The target is an antibiotic biosynthesis monooxygenase from the Terrabacteria group. The site spans several strands, a neighbouring helical stretch and the surrounding loops, and the binder is an antibody Fv. Nothing here is measured: structures and binding outcomes alike are computed.

Target sequence: MEKRLVTRYATRSVEAADENQRRVEAVFDELGAAKPDSVSYIVLRLADDSFVHVSFHDHGDDEVNPIASTAAFAHFQQEHADRREGPVDQQTADLVGAYITNID

Starting Fv: VH: QVQLVQSGAEVKKPGSSVKVSCKASGYTFTDYNIHWVRQAPGQGLEWIGVIDTLIDEKAYNQKFKGRATITADKSTSTAYMELSSLRSEDTAVYYCARSPGTYFDAELGFQVWGQGTLVTVSS VL: QIQLTQSPSSLSASVGDRVTITCSASSSIIFLYWYQQKPGKAPKAWIYKASKLHSGVPSRFSGSGSGTDYTLTISSLQPEDFATYYCQQYSKGRWTFGGGTKVEIK

The two are predicted to dock like this:
Amino acid sequence: MEKRLVTRYATRSVEAADENQRRVEAVFDELGAAKPDSVSYIVLRLADDSFVHVSFHDHGDDEVNPIASTAAFAHFQQEHADRREGPVDQQTADLVGAYITNID
Amino acid sequence: QVQLVQSGAEVKKPGSSVKVSCKASGYTFTDYNIHWVRQAPGQGLEWIGVIDTLIDEKAYNQKFKGRATITADKSTSTAYMELSSLRSEDTAVYYCARSPGTYFDAELGFQVWGQGTLVTVSS
Amino acid sequence: QIQLTQSPSSLSASVGDRVTITCSASSSIIFLYWYQQKPGKAPKAWIYKASKLHSGVPSRFSGSGSGTDYTLTISSLQPEDFATYYCQQYSKGRWTFGGGTKVEIK
Repeated sequence: MEKRLVTRYATRSVEAADENQRRVEAVFDELGAAKPDSVSYIVLRLADDSFVHVSFHDHGDDEVNPIASTAAFAHFQQEHADRREGPVDQQTADLVGAYITNID
Repeated sequence: QVQLVQSGAEVKKPGSSVKVSCKASGYTFTDYNIHWVRQAPGQGLEWIGVIDTLIDEKAYNQKFKGRATITADKSTSTAYMELSSLRSEDTAVYYCARSPGTYFDAELGFQVWGQGTLVTVSS
Repeated sequence: QIQLTQSPSSLSASVGDRVTITCSASSSIIFLYWYQQKPGKAPKAWIYKASKLHSGVPSRFSGSGSGTDYTLTISSLQPEDFATYYCQQYSKGRWTFGGGTKVEIK
């Protein structure tokens, strides 16, 4: 059974949001270089400087997914609570549909 | 009050399996991950593995891969650790502990621990 | 997998002594924690972020370090500090404990 996770959080300030974005961009740089084919990951910064992460997790696999294995993600995890206003909200979700074009 | 309450002590024969339970109360079970840690008599702490209780994602210490199985039941707020092919060197106190459920909060470590379950493996 | 080596494995010291415990990682780490464990009890979270004291931890405790080399220091040892101290790290979805340092009061 595939699991999809939607993670939301607000940031404490524009400066915190900018730093959060830089750290997320570094994760995508590392994923783009390694090109794993077992992960799907989308991160959006909303107009109010909150962030939404959508990640796909394989059922039954006992290995940590490629996102959590990146050095950049460890850096993103550092001081996340200091950048965040309030808690992280996480929910599982069912995939209703996806339509994504290749953009370079 | 936040608590992790573990099942009672077990005596097992070599080659058998043991399943230890860890029942959580006083908080939302899926907001935190559950870890298993063991400690052989007179020895240090050894991390066995973790389960993300929200998405059922697991990671194991390489030493226990293939022998340890960690599961969770959201409906009873209970995590389990099963260790198979038991040997005398598996005699230890087995602890469960929780960490923040989002890996975005990895800095905080294991703040709540169960009382421990002694598993004795003897022929 | 990252390994943590604690030194010394045990020590004896007098009340009032300054005690320093080291934790060395096999490669550079970011997330370093310390735990205190007394005989017959579960470990207690003691220090997080290498240097931040958990609530209720006496100010005589401090932690420092970065990269591969970390220390826990007790500035003036007290009788209630008799315990075993463990470092722990997190990397890439996995946790590791050091071998522990047993502190005994003379």

Binder residues carry H: for the heavy chain or L: for the light chain, and target residues have no prefix. Numbering is sequential along each chain. Each step modifies the best design so far, called the reference, and is compared with it.

Step 1 combines H:E57T in CDR-H2 with H:T102M in CDR-H3. H:Glu57 only grazes His57 and Asn65, while H:Thr102 rests against Val88. In the prediction, the change seems to help, and both substitutions enter the reference. The pose shifts: H:Thr57 meets His59, and H:Met102 lies against Ile67, Ala68 and Phe73, its backbone hydrogen-bonded to Gln77. H:Tyr103 gives up its own bond to Gln77 but gains Thr7, His53 and a hydrogen bond to Tyr41, while H:Phe104 leaves Thr7 and Tyr9. Flexible methionine plausibly suits its nonpolar patch, though the credit belongs to the pair.

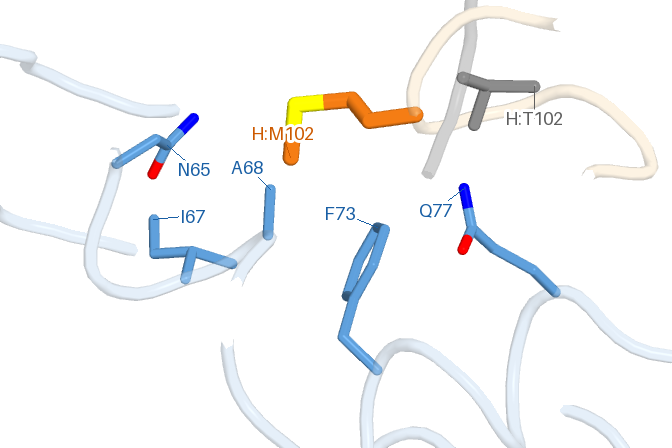
H:T102M near Ile67, Ala68, Phe73 and Gln77, with the old binder laid onto the new pose, the old side chain gray, the new one orange and target residues blue. These views use one predicted model apiece and draw its polar contacts as dashes; the text goes by what most predictions agree on, which may be fewer bonds.

Step 2 pairs H:Y103L with L:F31Q in CDR-L1. H:Tyr103 sits among Thr7, His53, Phe73 and Phe76 and bonds to Tyr41; L:Phe31 covers Ala74 and Gln78. What this variant does to predicted binding is reduce it sharply. No reliable pose emerges. Losing aromatic packing is a likely cause, but either substitution could be responsible.

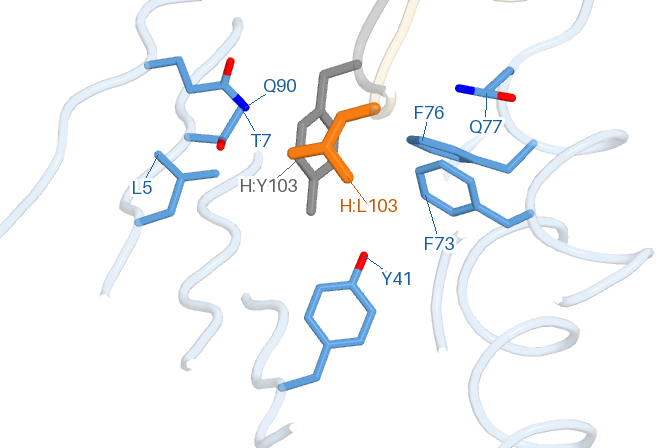
H:Y103L with Thr7, Tyr41, Phe73 and Phe76.

Step 3 makes H:M102F, replacing the methionine that touches Ile67, Ala68 and Phe73. With H:M102F, modelled binding comes out weaker than for the reference. The ring keeps Phe73 and the backbone bond to Gln77, but trades Ile67 and Ala68 for Asn65, and L:Tyr90 loses its hydrogen bond to the Ala68 backbone. A rigid ring probably follows this surface less well than a flexible chain.

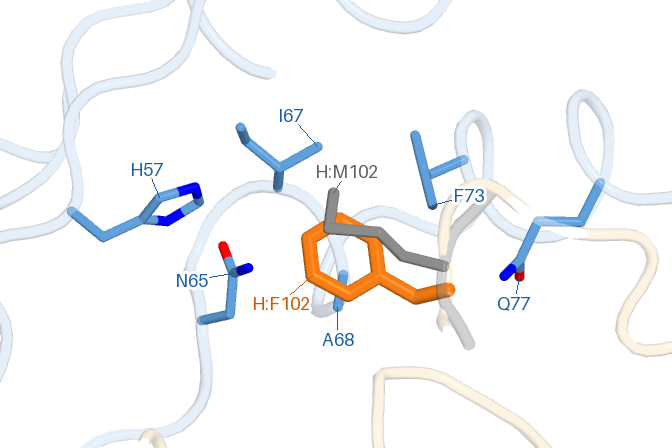
H:M102F with Asn65, Ile67, Ala68 and Phe73.

Step 4 tries H:M102Y at the same patch, together with L:I30S, where the isoleucine brushes Ala71 and Gln78. The variant shows reduced predicted binding. L:Ser30 bonds to Gln78 through its backbone, but the pose shifts, H:Tyr102 finds no lasting contact, and H:Tyr103 leaves Thr7, Tyr41 and His53. This again suggests that rings fit poorly at H:102, although the serine may contribute.

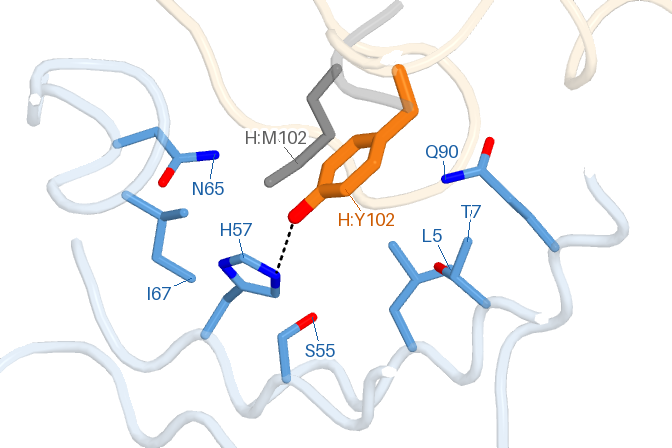
H:M102Y with Leu5, Thr7, His57 and Ile67.

Step 5 makes H:G101S in CDR-H3, where the glycine backbone hydrogen-bonds to Gln77. For this variant, the computed strength of binding shrinks greatly. Serine loses that bond and merely skims Gln90, and neighbouring H:Met102 lets go of Ile67. Glycine fits tight spaces and allows unusual backbone angles, and the loop may need either property here.

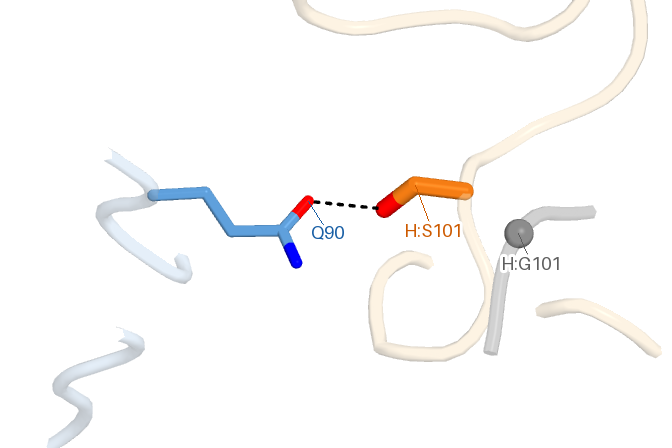
H:G101S with Gln90.

Step 6 replaces the same Gln77-bonded glycine through H:G101R and adds L:R94H in CDR-L3, where the arginine lightly touches Val64. Should these substitutions be made, recognition of the target is expected to deteriorate. L:His94 remains peripheral. In a shifted pose, H:Arg101 lies against Gln90 and bonds to it, but its link to Gln77 is gone and H:Met102 loses Ile67 and Ala68. The new contacts apparently fail to repay the rearrangement.

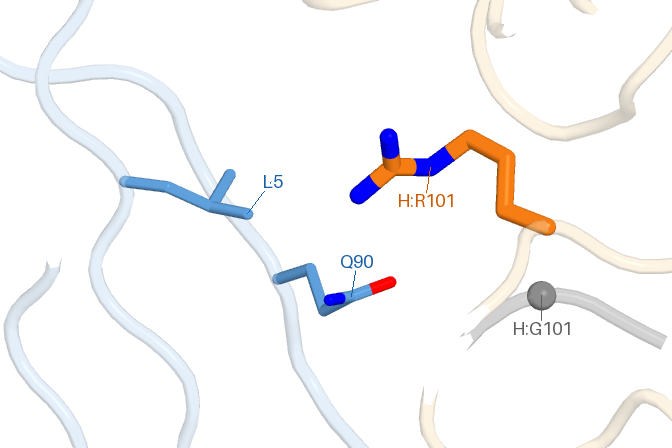
H:G101R with Leu5 and Gln90.

Step 7 combines H:I55N and H:E107K. H:Ile55, in CDR-H2, contacts Lys3, Leu5 and His57, with a backbone bond to Lys3. H:Glu107, in CDR-H3, touches Gln78 and bonds to the Glu79 backbone, close to that residue's negative charge. The change seems to hurt predicted binding badly, and the complex cannot be placed with confidence. Lysine might be expected to suit Glu79, so lost hydrophobic contact at H:55 is a reasonable suspect, but the effects cannot be separated.

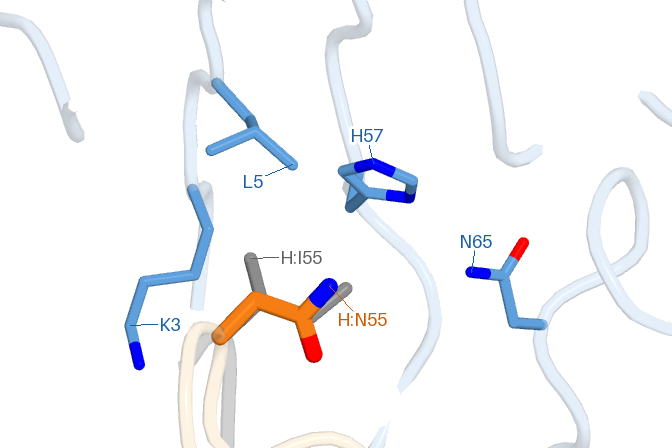
H:I55N with Lys3, Leu5 and His57, the variant laid onto the earlier design's pose.

Step 8 makes H:F104E, at a CDR-H3 ring that leans on Val88. Its effect on modelled binding, relative to the reference, is a large reduction. Glutamate holds no stable contact, presumably because a carboxylate prefers water to a valine surface.

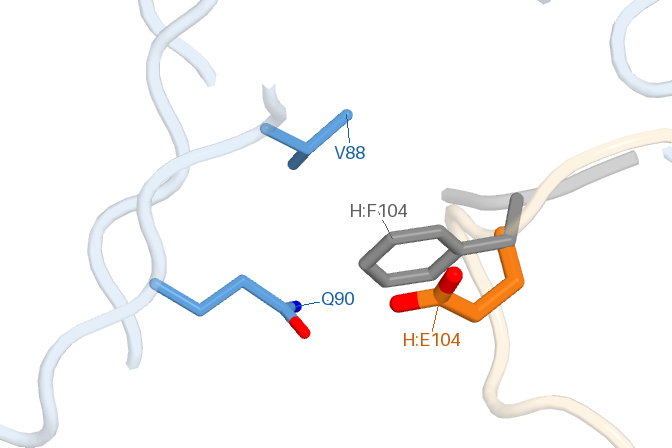
H:F104E with Val88 and Gln90.

Step 9 pairs H:E107S with L:G93N. The glutamate lies against Gln78 and beside Glu79, while L:Gly93, in CDR-L3, scarcely reaches Val64 and Ser69. With these substitutions, predicted binding comes out stronger than for the reference, and both are carried forward. H:Ser107 only grazes Gln78, and L:Asn93 settles against Val64. H:Asp31 gains a hydrogen bond to Gln90 and H:Asp105 gains Gln77 and Gln78, although H:Met102 loses Ala68 and H:Ala106 loosens from Gln77. Relief of charge repulsion, added packing, or both may explain the gain.

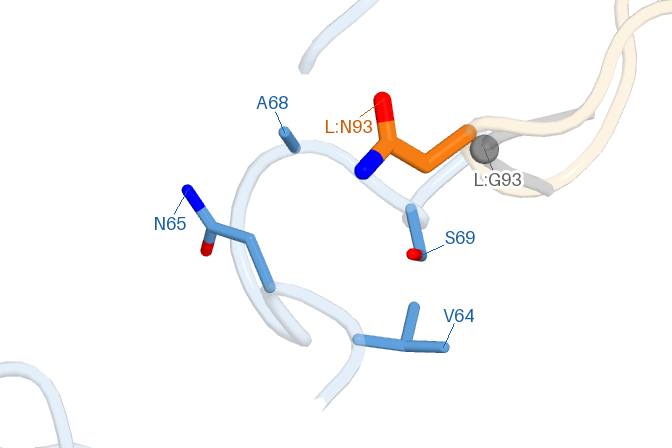
L:G93N with Val64, Asn65, Ala68 and Ser69.

Step 10 makes H:L54I in CDR-H2, where leucine contacts Leu5, Gln90 and Thr92. The variant shows improved computed binding and becomes the reference. Isoleucine keeps Leu5 and Gln90 but drops Thr92, so the contacts do not explain the improvement.

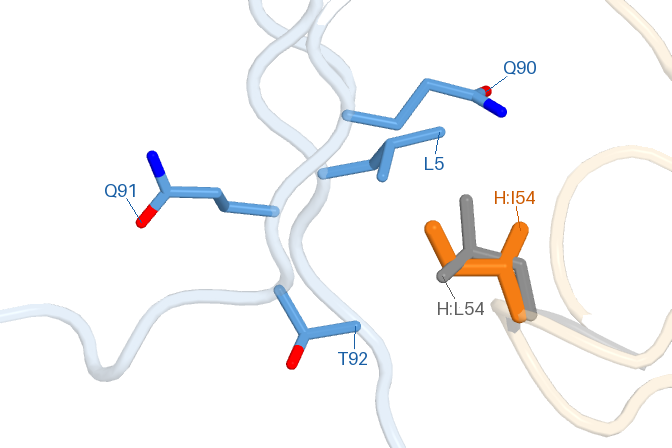
H:L54I with Leu5, Gln90 and Thr92.

Step 11 makes H:A106P, at a CDR-H3 alanine in faint contact with Gln77. For this variant, the predicted strength of binding shrinks. Proline sits more firmly against Gln77, yet H:Gly101 and H:Phe104 lose their backbone bonds to it. The ring may restrict the loop to a shape that serves those bonds poorly.

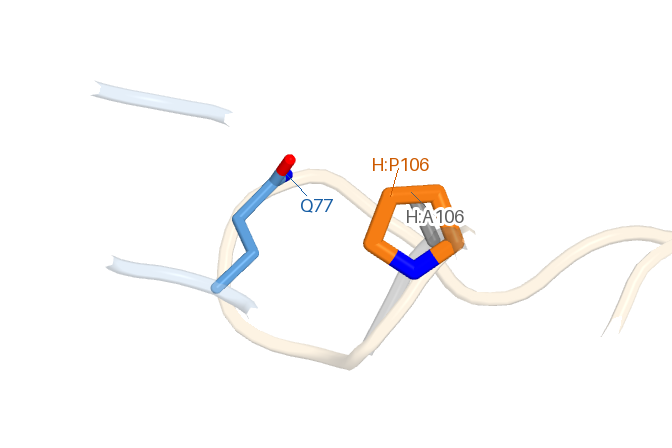
H:A106P with Gln77.

Step 12 makes H:G101H, at the glycine bonded to Gln77. Should this substitution be made, recognition is predicted to deteriorate severely. Histidine only brushes Leu5, Gln77 and Gln90, and hydrogen bonds vanish between H:Asp31 and Gln90, H:Tyr103 and Tyr41, and H:Phe104 and Gln77. A side chain here appears to disturb contacts well beyond its own.

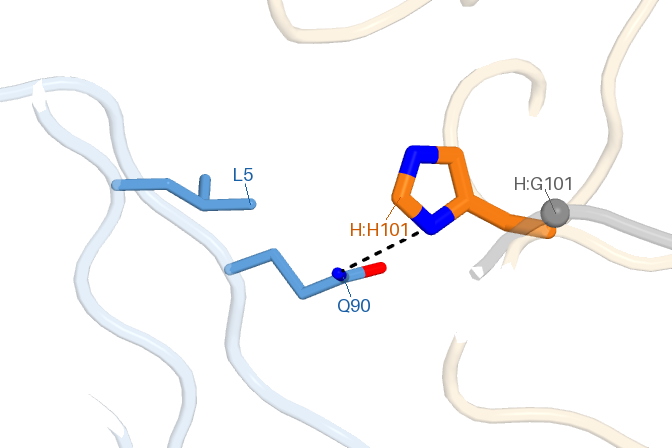
H:G101H with Leu5 and Gln90.

Step 13 combines H:Y103F and L:F31W. The tyrosine bonds to Tyr41 from its largely aromatic pocket, and L:Phe31 rests on Ala74 and Gln78. The change seems to hurt modelled binding greatly. Both new rings keep the old packing partners, but the bond to Tyr41 disappears with the hydroxyl. That loss is a plausible cause, though the bulk of tryptophan cannot be excluded.

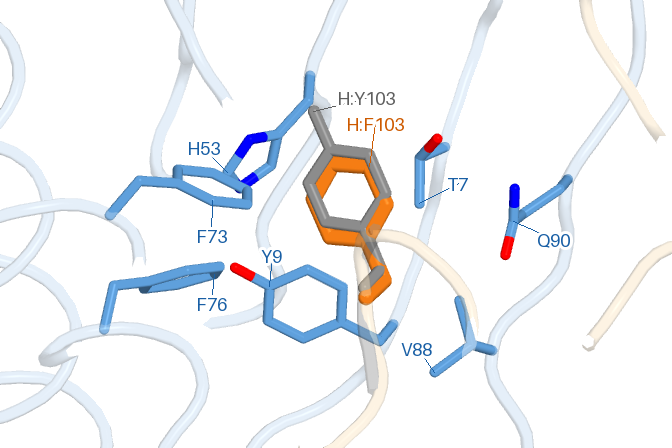
H:Y103F with Thr7, His53, Phe73 and Phe76.

Step 14 pairs H:A59G, at a CDR-H2 alanine that skims Asp62, with H:G101L, at the glycine that holds Gln77. What the variant does to computed binding is weaken it drastically. H:Gly59 stays marginal, H:Leu101 loses the backbone bond, H:Asp105 leaves Gln77 and Gln78, and H:Asp31 releases Gln90. The earlier single substitutions at H:101 make leucine the likelier cause.

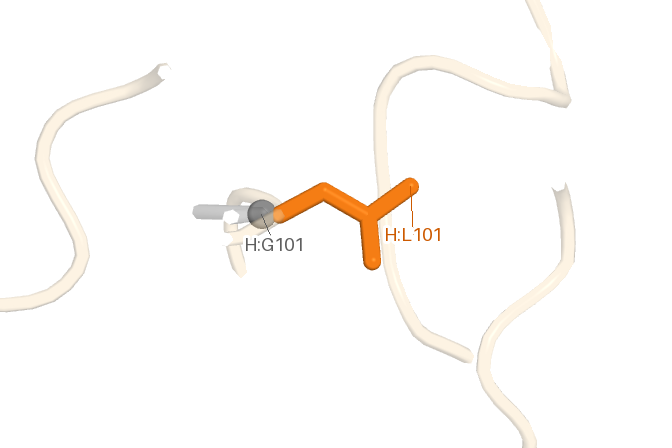
H:G101L, with no target residue near enough to draw.

Step 15 combines H:D31S in CDR-H1 with H:G101T, replacing residues that hydrogen-bond to Gln90 and Gln77, respectively. With this pair, predicted binding comes out far weaker than for the reference. There is no dependable pose to inspect. The result fits a need for glycine, while the role of the aspartate remains unresolved.

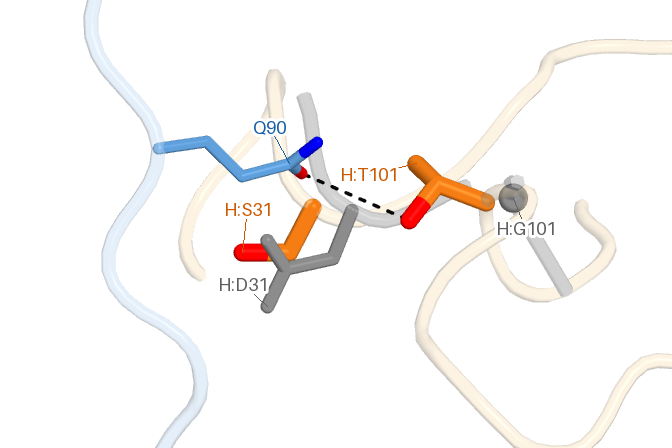
H:G101T and H:D31S with Gln90.

The best design is therefore the reference from step 10, carrying H:L54I, H:E57T, H:T102M, H:E107S and L:G93N. Its predicted binding is far better than that of the starting Fv, and its interface is modelled with confidence.

Final Fv: VH: QVQLVQSGAEVKKPGSSVKVSCKASGYTFTDYNIHWVRQAPGQGLEWIGVIDTIIDTKAYNQKFKGRATITADKSTSTAYMELSSLRSEDTAVYYCARSPGMYFDASLGFQVWGQGTLVTVSS VL: QIQLTQSPSSLSASVGDRVTITCSASSSIIFLYWYQQKPGKAPKAWIYKASKLHSGVPSRFSGSGSGTDYTLTISSLQPEDFATYYCQQYSKNRWTFGGGTKVEIK

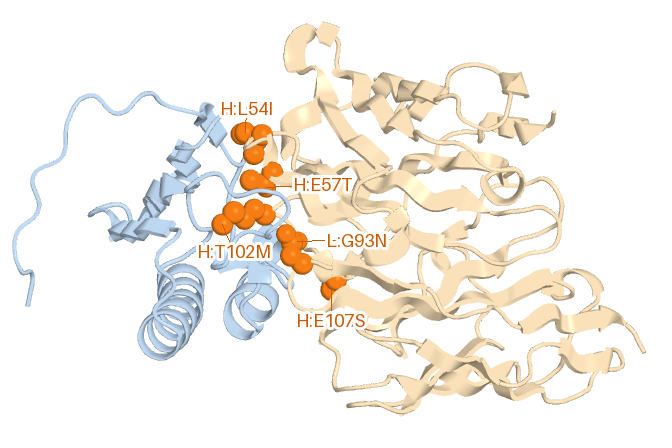
The whole final complex, with the target pale blue, the binder pale orange and the side chains that differ from the start as orange spheres.

The predictions favor an interface centred on CDR-H3, with the backbones of H:Gly101, H:Met102 and H:Phe104 bonded to Gln77. They favor glycine at H:101, a flexible nonpolar chain at H:102 against Ile67 and Phe73, and a hydrophobic group at H:104 against Val88. At H:103 they point to tyrosine, which packs among Thr7, His53, Phe73 and Phe76 while bonding to Tyr41, although this position is only ever changed alongside L:31.

Around that centre, the favored design places isoleucines at H:54 and H:55 over Leu5, phenylalanine at L:31 over Ala74 and Gln78, and a small neutral residue at H:107 together with asparagine at L:93. H:Asp31 bonds to Gln90, and H:Lys65 and L:Lys49 form salt bridges with Asp62 and Glu79, though neither lysine is varied. The predictions argue against a side chain at H:101, aromatic rings at H:102, a negative charge at H:104 and proline at H:106.